# Substitutions in an antibody Fv against a bacterial DUF302 domain-containing protein

Target, a bacterial DUF302 domain-containing protein: MEAQGLKSLESRYSVHQTMDRLEELLRGKGIKIFARFDQAAEALAVGIAMPPMELLIFGDPKTGSPLMIKYPSLAIDLPLKALAWESEEKKVYLSFNSTDYFVGRHHVAGEPFKPVEGLLAQAVDEEPGPAQAKGR

Starting Fv, numbered sequentially along each chain: VH: QITLKESGPTLVKPTQTLTLTCTVSGFSLTGYIINWIRQPPGKALEWLGVIMYNDHAVYNAAFMSRLTITKDNSKNQVVLTMNNMDPVDTATYYCARGSDESSRFAFGYWGQGTLVTVSS VL: DIQMTQSPSSLSASVGDRVTITCKASQDISNYLAWYQQKPGKAPKLLIYDASNRFTGVPDRFSGSGYGTDFTFTISSLQPEDIATYFCQQYGYQPFTFGQGTKLEIK

Here is the predicted structure of the unmutated complex.
């Protein structure tokens, strides 16, 4: 929407909670967590207070390595990344590179990252049931 | 029902190390960060530092050489340690939490505070 | 460090009066400014955050405004229980810094 090739899901949880939930889901599927960065903590350490923002870097080399052999340029964008951040309206989002991004930049065929999108959706708990009529 | 409470010694001799414990309830330390602030008698408040989610602390440069903040999420405790105390460090010490997860440094919840006197 | 200068340092007013306190930051802090009330022997109480937002449970007679370096705190109709010291705090840049306070007395 604002950034081309980026998909964003609204989270009902805080930035930190969203990342804790995502990390647990990924570990539960045997997906490796390479790093987790607290960008707001890094900014504060140099004197700048900013809204909550965390980046998670994760992947599965068993799945990713064949893709990088077939599409060598894809390696600049792997391991996968998810960003939890807070908007000016104090809404929390979980953002990640879309299928359109990988197709358009690296000519990746199919949807090899689709299963991971399911875990990202679980981390944010899509819209509530009866209240799902709100915000439609 | 959100509470914070400071505990520790109220009298410390010069050069000694101060250790204060902030015990929290009504929220989880895995979801909120805790700040330490002090107030010398009759003077403005001074922010000392904060313990972040991943056990990384950020300190006011004026204190960072002798200040350590740690936490234990399972005990709901945050610990302030300040080395080489001096009479000018006499103050009421507070732990505090932001008003919510977005307004982390507008301190909506404070402990009652504990007065620490540094004298021989 | 960003200096927070309050005006006045003390004031006396009558019940029902409108009271105004100002706070000036030595650098642009956007709207990252809070106002606190503190009574003797008690911890501070947050009244206003982000320059103009009232904290939960704060009566609507308390308000704040400002952006950048110049900020104003107002009590629209002073009540007997408002006797306290009031101070501002910036949180745009660490170290977070506090004003020296304004002691409010009621005639």
């Amino acid at each position: 929407m604002e950034a081309q090739g980026l998909k964003s899901l609204e989270s009902r949880y805080s930035v930190h909670q969203t990342m804790d939930r995502l990390e647990e889901l990924l570990r539960g599927k045997g997906i490796k967590i390479f790093a987790r960065f607290d960008q707001a903590a890094e900014a504060l350490a140099v004197g700048i207070a900013m809204p909550p923002m965390e980046l998670l870097i994760f992947g599965d080399p068993k799945t990713g390595s064949p893709l990088m052999i077939k599409y060598p340029s894809l390696a600049i964008d792997l391991p996968l990344k998810a960003l939890a951040w807070e908007s000016e309206e104090k809404k929390v989002y979980l953002s990640f590179n879309s299928t359109d991004y990988f197709v358009g930049r690296h000519h990746v065929a199919g949807e090899p990252f689709k299963p991971v999108e399911g875990l990202l959706a679980q981390a944010v708990d899509e819209e509530p049931g009866p209240a799902q009529a709100k915000g439609r | 029902q959100i509470t914070l409470k400071e505990s520790g010694p109220t009298l410390v001799k010069p050069t000694q190390t101060l250790t204060l414990t902030c015990t929290v309830s009504g929220f989880s330390l895995t979801g909120y960060i805790i700040n330490w602030i002090r107030q010398p008698p009759g003077k403005a408040l001074e922010w000392l530092g904060v313990i972040m989610y991943n056990d990384h602390a950020v300190y006011n440069a004026a204190f960072m050489s002798r200040l350590t903040i740690t936490k234990d999420n399972s005990k709901n405790q945050v610990v302030l340690t300040m080395n080489n105390m001096d009479p000018v460090d006499t103050a009421t010490y507070y732990c505090a939490r932001g008003s919510d997860e977005s307004s982390r440094f507008a301190f909506g919840y404070w402990g009652q505070g504990t007065l620490v006197t540094v004298s021989s | 460090d960003i200096q927070m200068t309050q005006s006045p340092s003390s004031l006396s007013a009558s019940v029902g009066d409108r009271v105004t306190i100002t706070c000036k930051a030595s650098q642009d802090i956007s709207n990252y400014l809070a106002w606190y009330q503190q009574k003797p022997g008690k911890a501070p109480k947050l009244l206003i955050y982000d320059a103009s937002n009232r904290f939960t449970g704060v009566p609507d007679r308390f308000s704040g405004s400002g952006y950048g370096t110049d900020f104003t705190f107002t009590i629209s109709s002073l009540q007997p229980e408002d006797i306290a010291t009031y101070f501002c705090q910036q949180y745009g840049y660490q170290p977070f810094t506090f004003g020296q306070g304004t002691k409010l007395e009621i005639k």

Every structure here is predicted, and every binding outcome is computed from those structures rather than measured.

## Candidate 1: heavy-chain p.Ser102Glu

After p.Ser102Glu, the binder is predicted to hold the target more loosely than the current lead, the starting Fv. Heavy-chain Ser102, in CDR-H3, hydrogen-bonds to Glu86 on a target strand. Glutamate would bring a negative charge up to that acidic side chain, so repulsion is a plausible cause, although the variant yields no reliable bound structure to inspect. Serine stays.

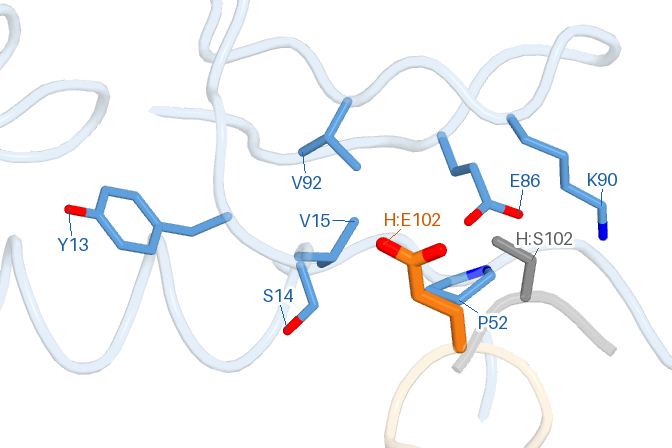
Heavy-chain p.Ser102Glu, with the old side chain in gray, the new one in orange, and target residues including Ser14, Glu86 and Lys90 in blue. Throughout, dashed lines are the polar contacts of just the one model drawn; the text counts only contacts that most of the models share.

## Candidate 2: heavy-chain p.Phe105Leu and light-chain p.Gly92Met

The sequence containing p.Phe105Leu and p.Gly92Met is predicted to bind more loosely than the current lead. Heavy-chain Phe105 (CDR-H3) rests against target Leu44, while light-chain Gly92 (CDR-L3) shares a backbone hydrogen bond with target Ala49. The variant cannot be placed reliably. Leucine may cover Leu44 less well, or methionine may crowd the loop, but their effects cannot be separated. Neither is kept.

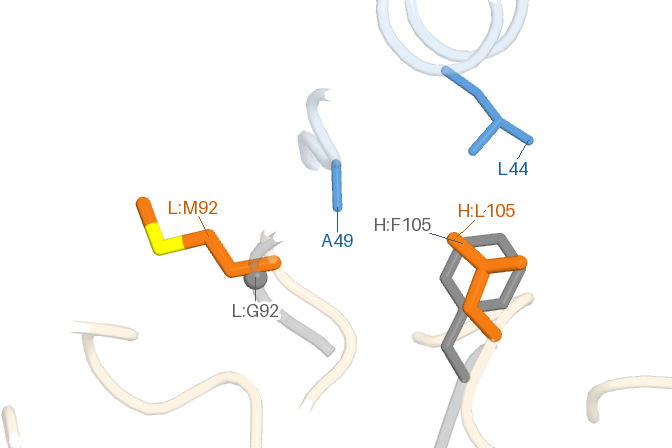
Light-chain p.Gly92Met and heavy-chain p.Phe105Leu, with target Leu44 and Ala49.

## Candidate 3: heavy-chain p.Gly31Leu

Against the target, the p.Gly31Leu variant is predicted to perform on par with the current lead. Heavy-chain Gly31 (CDR-H1) only grazes target His16, whereas leucine lies against target Gln17 and forms a backbone hydrogen bond with target Arg136. Heavy-chain Tyr32 and Arg104 also meet the target's C-terminal end, while heavy-chain Glu101 loses its packing against target Ser14. Chain ends are often mobile, which may make such contacts worth little. Glycine stays.

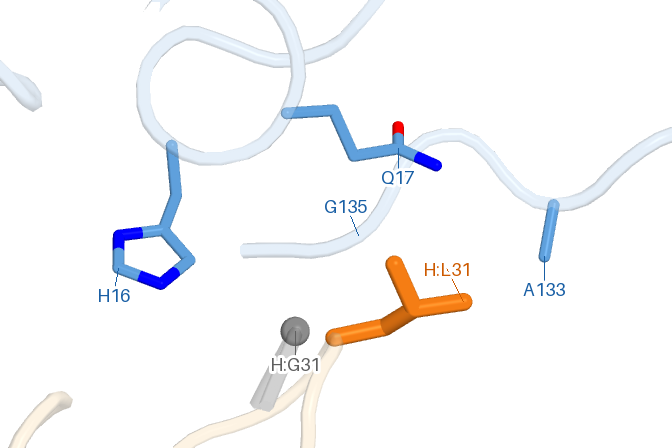
Heavy-chain p.Gly31Leu, with target His16, Gln17, Ala133 and Gly135.

## Candidate 4: heavy-chain p.Ser102Thr

Compared with the current lead, p.Ser102Thr is predicted to preserve affinity. Threonine gives up the hydrogen bond to target Glu86 and merely brushes target Lys90. The salt bridge from light-chain Asp50 to Lys90 also disappears, as does the packing of heavy-chain Glu101 against target Ser14. Light-chain Phe96 gains contact with target Ala49, perhaps compensating. The lead is unchanged.

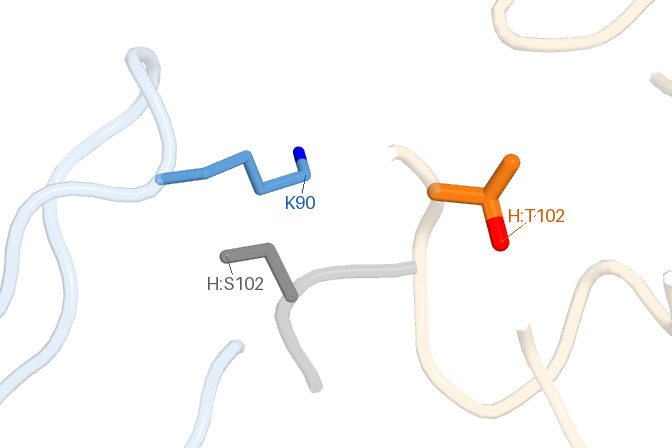
Heavy-chain p.Ser102Thr near target Lys90, with the old binder superimposed on the new pose.

## Candidate 5: heavy-chain p.Glu101His

The p.Glu101His substitution seems to help predicted binding relative to the current lead. Heavy-chain Glu101 (CDR-H3) both touches and hydrogen-bonds to target Ser14. Histidine keeps the packing without that bond, and light-chain Phe96 gains contact with target Ala49. A largely neutral ring may be cheaper to withdraw from water than a carboxylate. This candidate becomes the current lead.

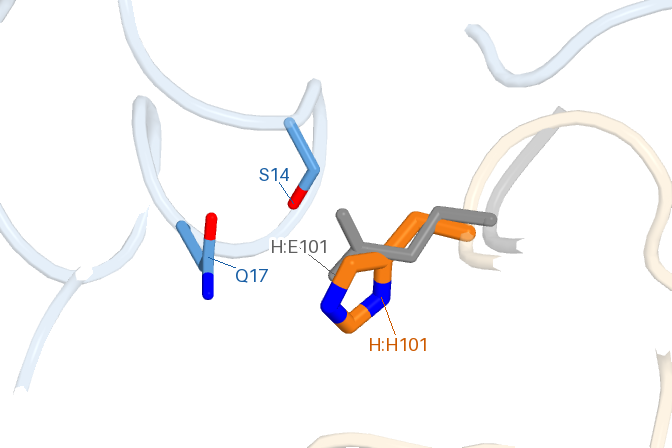
Heavy-chain p.Glu101His, with target Ser14 and Gln17.

## Candidate 6: heavy-chain p.Ser102Thr and light-chain p.Gln94Val

After p.Ser102Thr and p.Gln94Val, the binder is predicted to hold the target far more loosely than the current lead. Light-chain Gln94 (CDR-L3) nestles against target Leu44 and Gly47 and hydrogen-bonds to their backbones, while heavy-chain Ser102 bonds to target Glu86. No dependable complex emerges for the variant. Since threonine is tolerated in candidate 4, on the previous lead, suspicion falls on valine, whose short side chain cannot hydrogen-bond. Both are dropped.

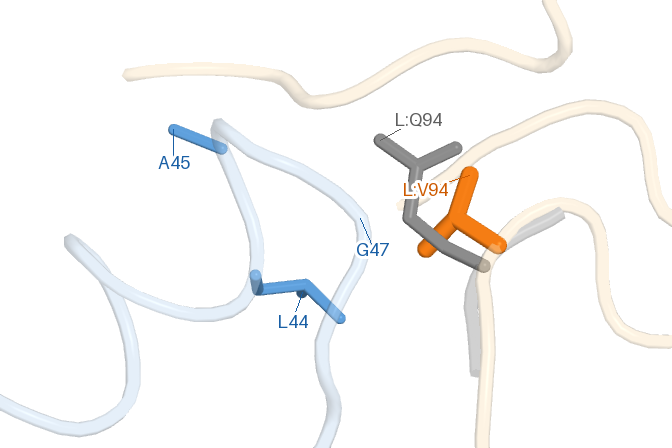
Light-chain p.Gln94Val, with target Leu44, Ala45 and Gly47.

## Candidate 7: light-chain p.Tyr91Trp

The sequence containing p.Tyr91Trp is predicted to bind about as tightly as the current lead. Either aromatic residue at this CDR-L3 position only skims target Ala49, so the larger ring appears to add no useful surface. Light-chain Phe96 also loses its contact with Ala49, without evident cost. Tyrosine stays.

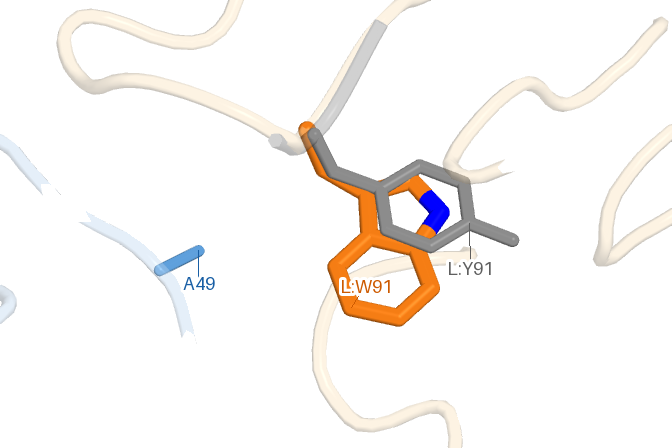
Light-chain p.Tyr91Trp, with target Ala49.

## Candidate 8: light-chain p.Gln94His

Against the target, the p.Gln94His variant is predicted to perform far worse than the current lead. Glutamine engages the backbone of target Leu44 and Gly47, where a helix gives way to a loop; with histidine, the binding arrangement is uncertain. Polarity alone appears insufficient, and the rigid ring probably cannot reproduce the reach and geometry of the amide. Glutamine is retained.

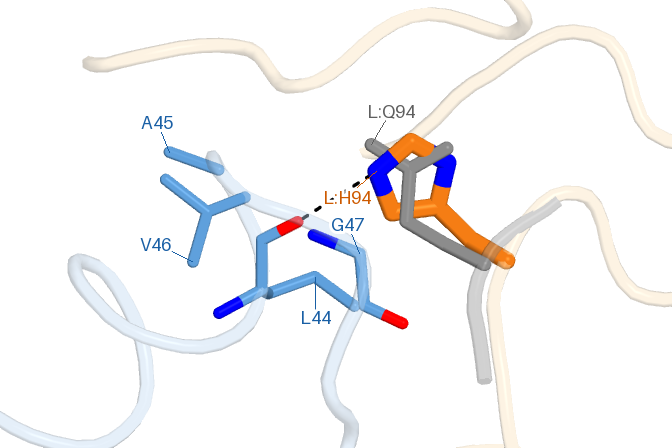
Light-chain p.Gln94His, with target Leu44, Ala45, Val46 and Gly47.

## Candidate 9: light-chain p.Tyr93Arg

Compared with the current lead, p.Tyr93Arg is predicted to reduce affinity. Light-chain Tyr93 (CDR-L3) leans on target Ile48, whereas arginine makes only glancing contact with target Gly47. Light-chain Phe96 loses target Ala49, although heavy-chain His101 gains packing and a hydrogen bond with target Gln17. A charged side chain may suit this nonpolar target loop poorly. The lead stands.

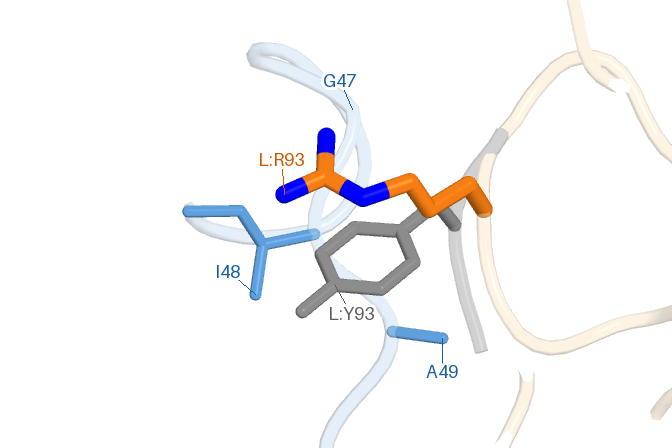
Light-chain p.Tyr93Arg, with target Gly47, Ile48 and Ala49.

## Candidate 10: light-chain p.Tyr93Phe

The p.Tyr93Phe substitution seems to leave predicted binding level with the current lead. Like arginine, phenylalanine gives up target Ile48 and only grazes target Gly47, so losing Ile48 cannot by itself explain the arginine result. An uncharged aromatic ring may be what matters here, with the hydroxyl dispensable. Tyrosine stays.

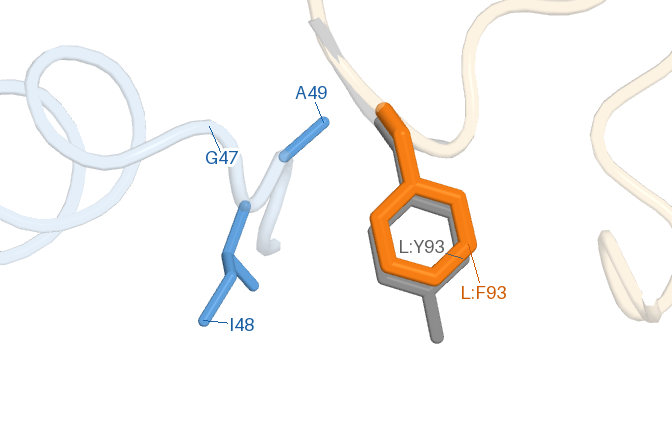
Light-chain p.Tyr93Phe, with target Gly47, Ile48 and Ala49.

## Candidate 11: light-chain p.Asp50Pro

After p.Asp50Pro, the binder is predicted to hold the target more loosely than the current lead. Light-chain Asp50 (CDR-L2) forms a salt bridge with target Lys90. Proline makes no lasting contact, and light-chain Tyr93 loses its packing against target Ile48. Candidate 4 loses the same bridge without a net penalty, so proline's constraint on the backbone may contribute here. Aspartate is retained.

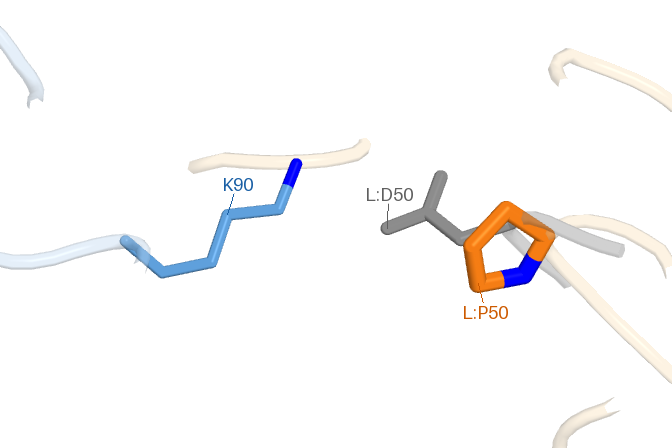
Light-chain p.Asp50Pro, with target Lys90.

## Candidate 12: heavy-chain p.Val58Met and p.Ser102Lys

The sequence containing p.Val58Met and p.Ser102Lys is predicted to bind far more loosely than the current lead. Heavy-chain Val58 (CDR-H2) sits against Leu44 and Ala45 on a target helix, and heavy-chain Ser102 bonds to target Glu86. Lysine might seem a natural partner for that glutamate, but the variant has no trustworthy bound structure. Both replacements are longer, and this candidate alone cannot show which is at fault. Neither is kept.

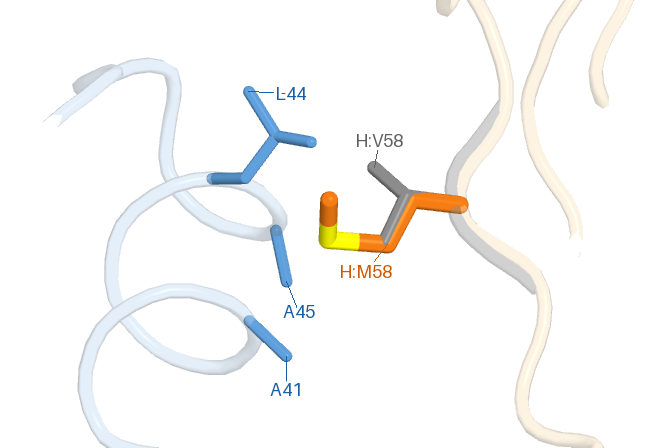
Heavy-chain p.Val58Met near target Ala41, Leu44 and Ala45, with the variant superimposed on the earlier design's pose.

## Candidate 13: heavy-chain p.Tyr32Ala

Against the target, the p.Tyr32Ala variant is predicted to perform far worse than the current lead. Heavy-chain Tyr32 (CDR-H1) has no persistent target contact, and the alanine variant cannot be positioned reliably, so contacts do not explain the result. The ring may support the antibody's own loops. Tyrosine stays.

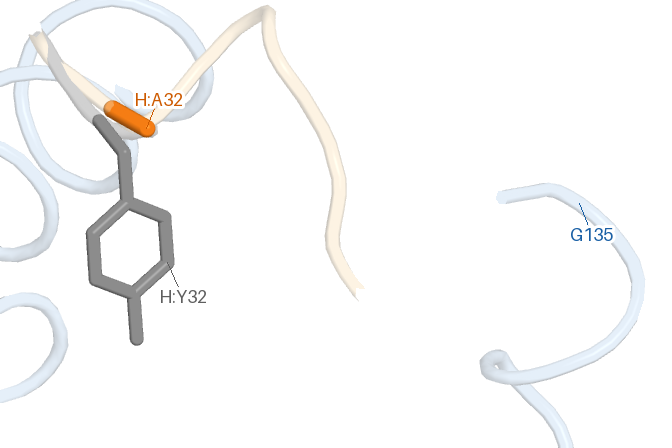
Heavy-chain p.Tyr32Ala, with target Gly135.

## Candidate 14: heavy-chain p.His56Arg and light-chain p.Gly92Ser

Compared with the current lead, p.His56Arg with p.Gly92Ser is predicted to enhance affinity. Heavy-chain His56 (CDR-H2) hardly reaches target Ala41 and Glu42, whereas arginine lies against both and forms a salt bridge with Glu42. Light-chain Ser92 keeps glycine's backbone hydrogen bond to target Ala49. The new charge pair is a plausible explanation, but neither substitution is tested alone, so the gain belongs to them jointly. Both enter the current lead.

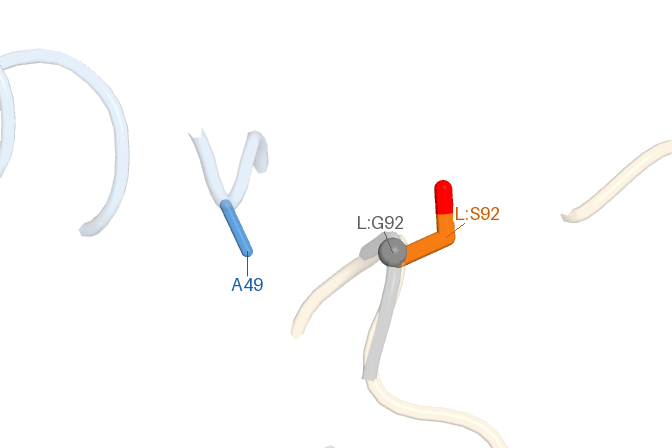
Light-chain p.Gly92Ser, with target Ala49.

## Candidate 15: heavy-chain p.Val58Met

The p.Val58Met substitution seems to do nothing to the current lead's predicted binding. Methionine keeps valine's contacts with target Leu44 and Ala45 and extends to Ala41, but heavy-chain Arg56 loses Ala41, which suggests an even trade. This tolerance points to heavy-chain Lys102 as the likelier problem in candidate 12, though the lead has since changed. Valine stays.

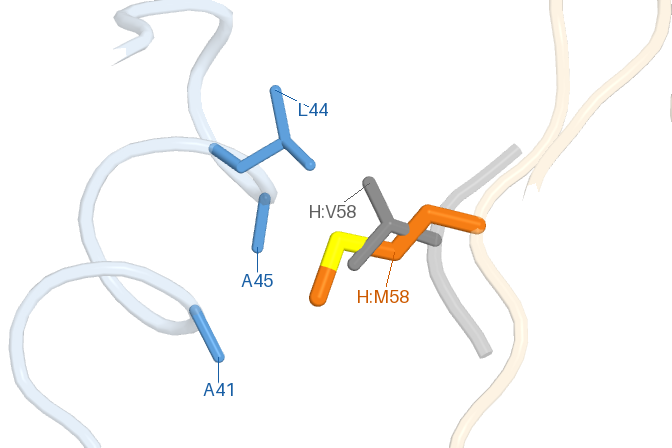
Heavy-chain p.Val58Met, with target Ala41, Leu44 and Ala45.

## Candidate 16: heavy-chain p.Tyr53Gly

After p.Tyr53Gly, the binder is predicted to hold the target more loosely than the current lead. Heavy-chain Tyr53 (CDR-H2) presses against His16 on a target helix, while glycine leaves only a faint contact with target Asp38. Removing the ring probably sacrifices useful packing and may make the loop more flexible. Tyrosine is retained.

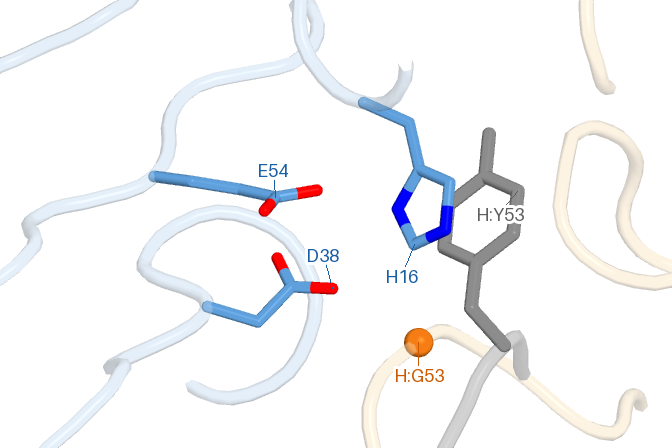
Heavy-chain p.Tyr53Gly, with target His16, Asp38 and Glu54.

## Candidate 17: heavy-chain p.Ile33Tyr

The sequence containing p.Ile33Tyr is predicted to bind more tightly than the current lead. Heavy-chain Ile33 (CDR-H1) makes no consistent target contact, and tyrosine only brushes target Asp38. The clearer changes are in CDR-H3, where heavy-chain Arg104 gains a hydrogen bond to the backbone of target Met50 and heavy-chain Phe105 reaches target Ala49. The larger ring may act indirectly by positioning that loop. This candidate becomes the current lead.

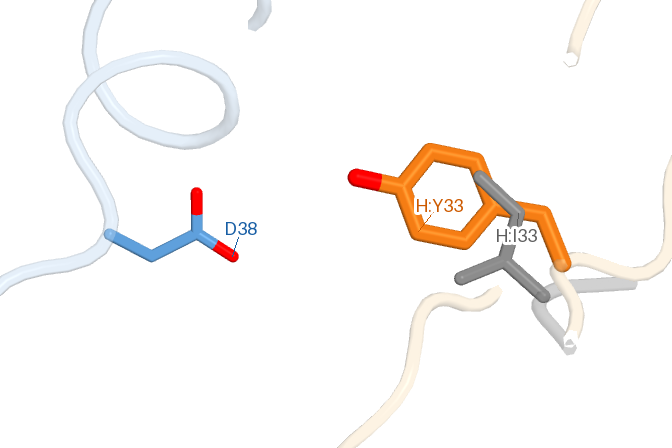
Heavy-chain p.Ile33Tyr, with target Asp38.

## The resulting design

Candidate 17 is the best design overall, and its predicted binding is far better than that of the starting Fv. It carries heavy-chain p.Ile33Tyr, p.His56Arg and p.Glu101His together with light-chain p.Gly92Ser, and its interface is modelled with confidence.

Final Fv: VH: QITLKESGPTLVKPTQTLTLTCTVSGFSLTGYYINWIRQPPGKALEWLGVIMYNDRAVYNAAFMSRLTITKDNSKNQVVLTMNNMDPVDTATYYCARGSDHSSRFAFGYWGQGTLVTVSS VL: DIQMTQSPSSLSASVGDRVTITCKASQDISNYLAWYQQKPGKAPKLLIYDASNRFTGVPDRFSGSGYGTDFTFTISSLQPEDIATYFCQQYSYQPFTFGQGTKLEIK

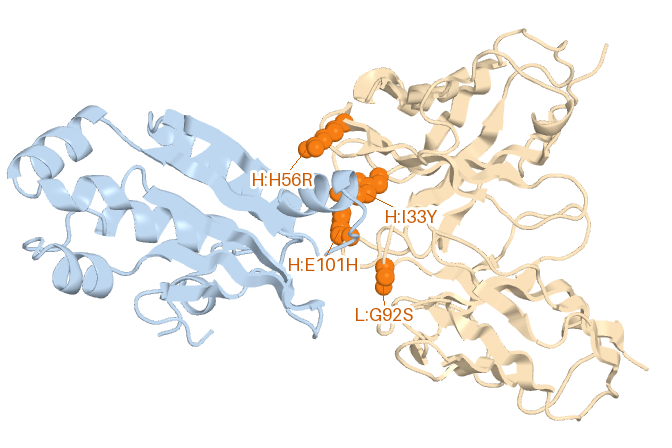
The whole final complex, with the target in pale blue, the binder in pale orange, and side chains that differ from the start as orange spheres.

## What this target wants from a binder

The predictions favor nonpolar cover for the target's helix and loop from Ala41 to Ala49, supplied by heavy-chain Met52, Val58 and Phe105 and light-chain Tyr93 and Phe96. Methionine serves equally at heavy-chain 58, as does phenylalanine at light-chain 93. The target's backbone here takes hydrogen bonds from light-chain Gln94, which tolerates neither tested variant, and from the backbone of light-chain Ser92, with heavy-chain Arg104 bonding to adjacent target Met50.

Around this patch, the favored design pairs heavy-chain Arg56 with target Glu42 and light-chain Asp50 with target Lys90. It keeps a small hydroxyl-bearing residue at heavy-chain 102, histidine at heavy-chain 101 beside target Ser14 and Gln17, and an aromatic ring at heavy-chain 53 against target His16. Tyrosines are also favored at heavy-chain 32 and 33 despite little direct contact.

The predictions argue against long, charged side chains at heavy-chain 102, arginine at light-chain 93, proline at light-chain 50, replacing light-chain Gln94, and stripping the rings from heavy-chain 32 or 53. Extra contacts with the target's C-terminal end bring no evident predicted gain.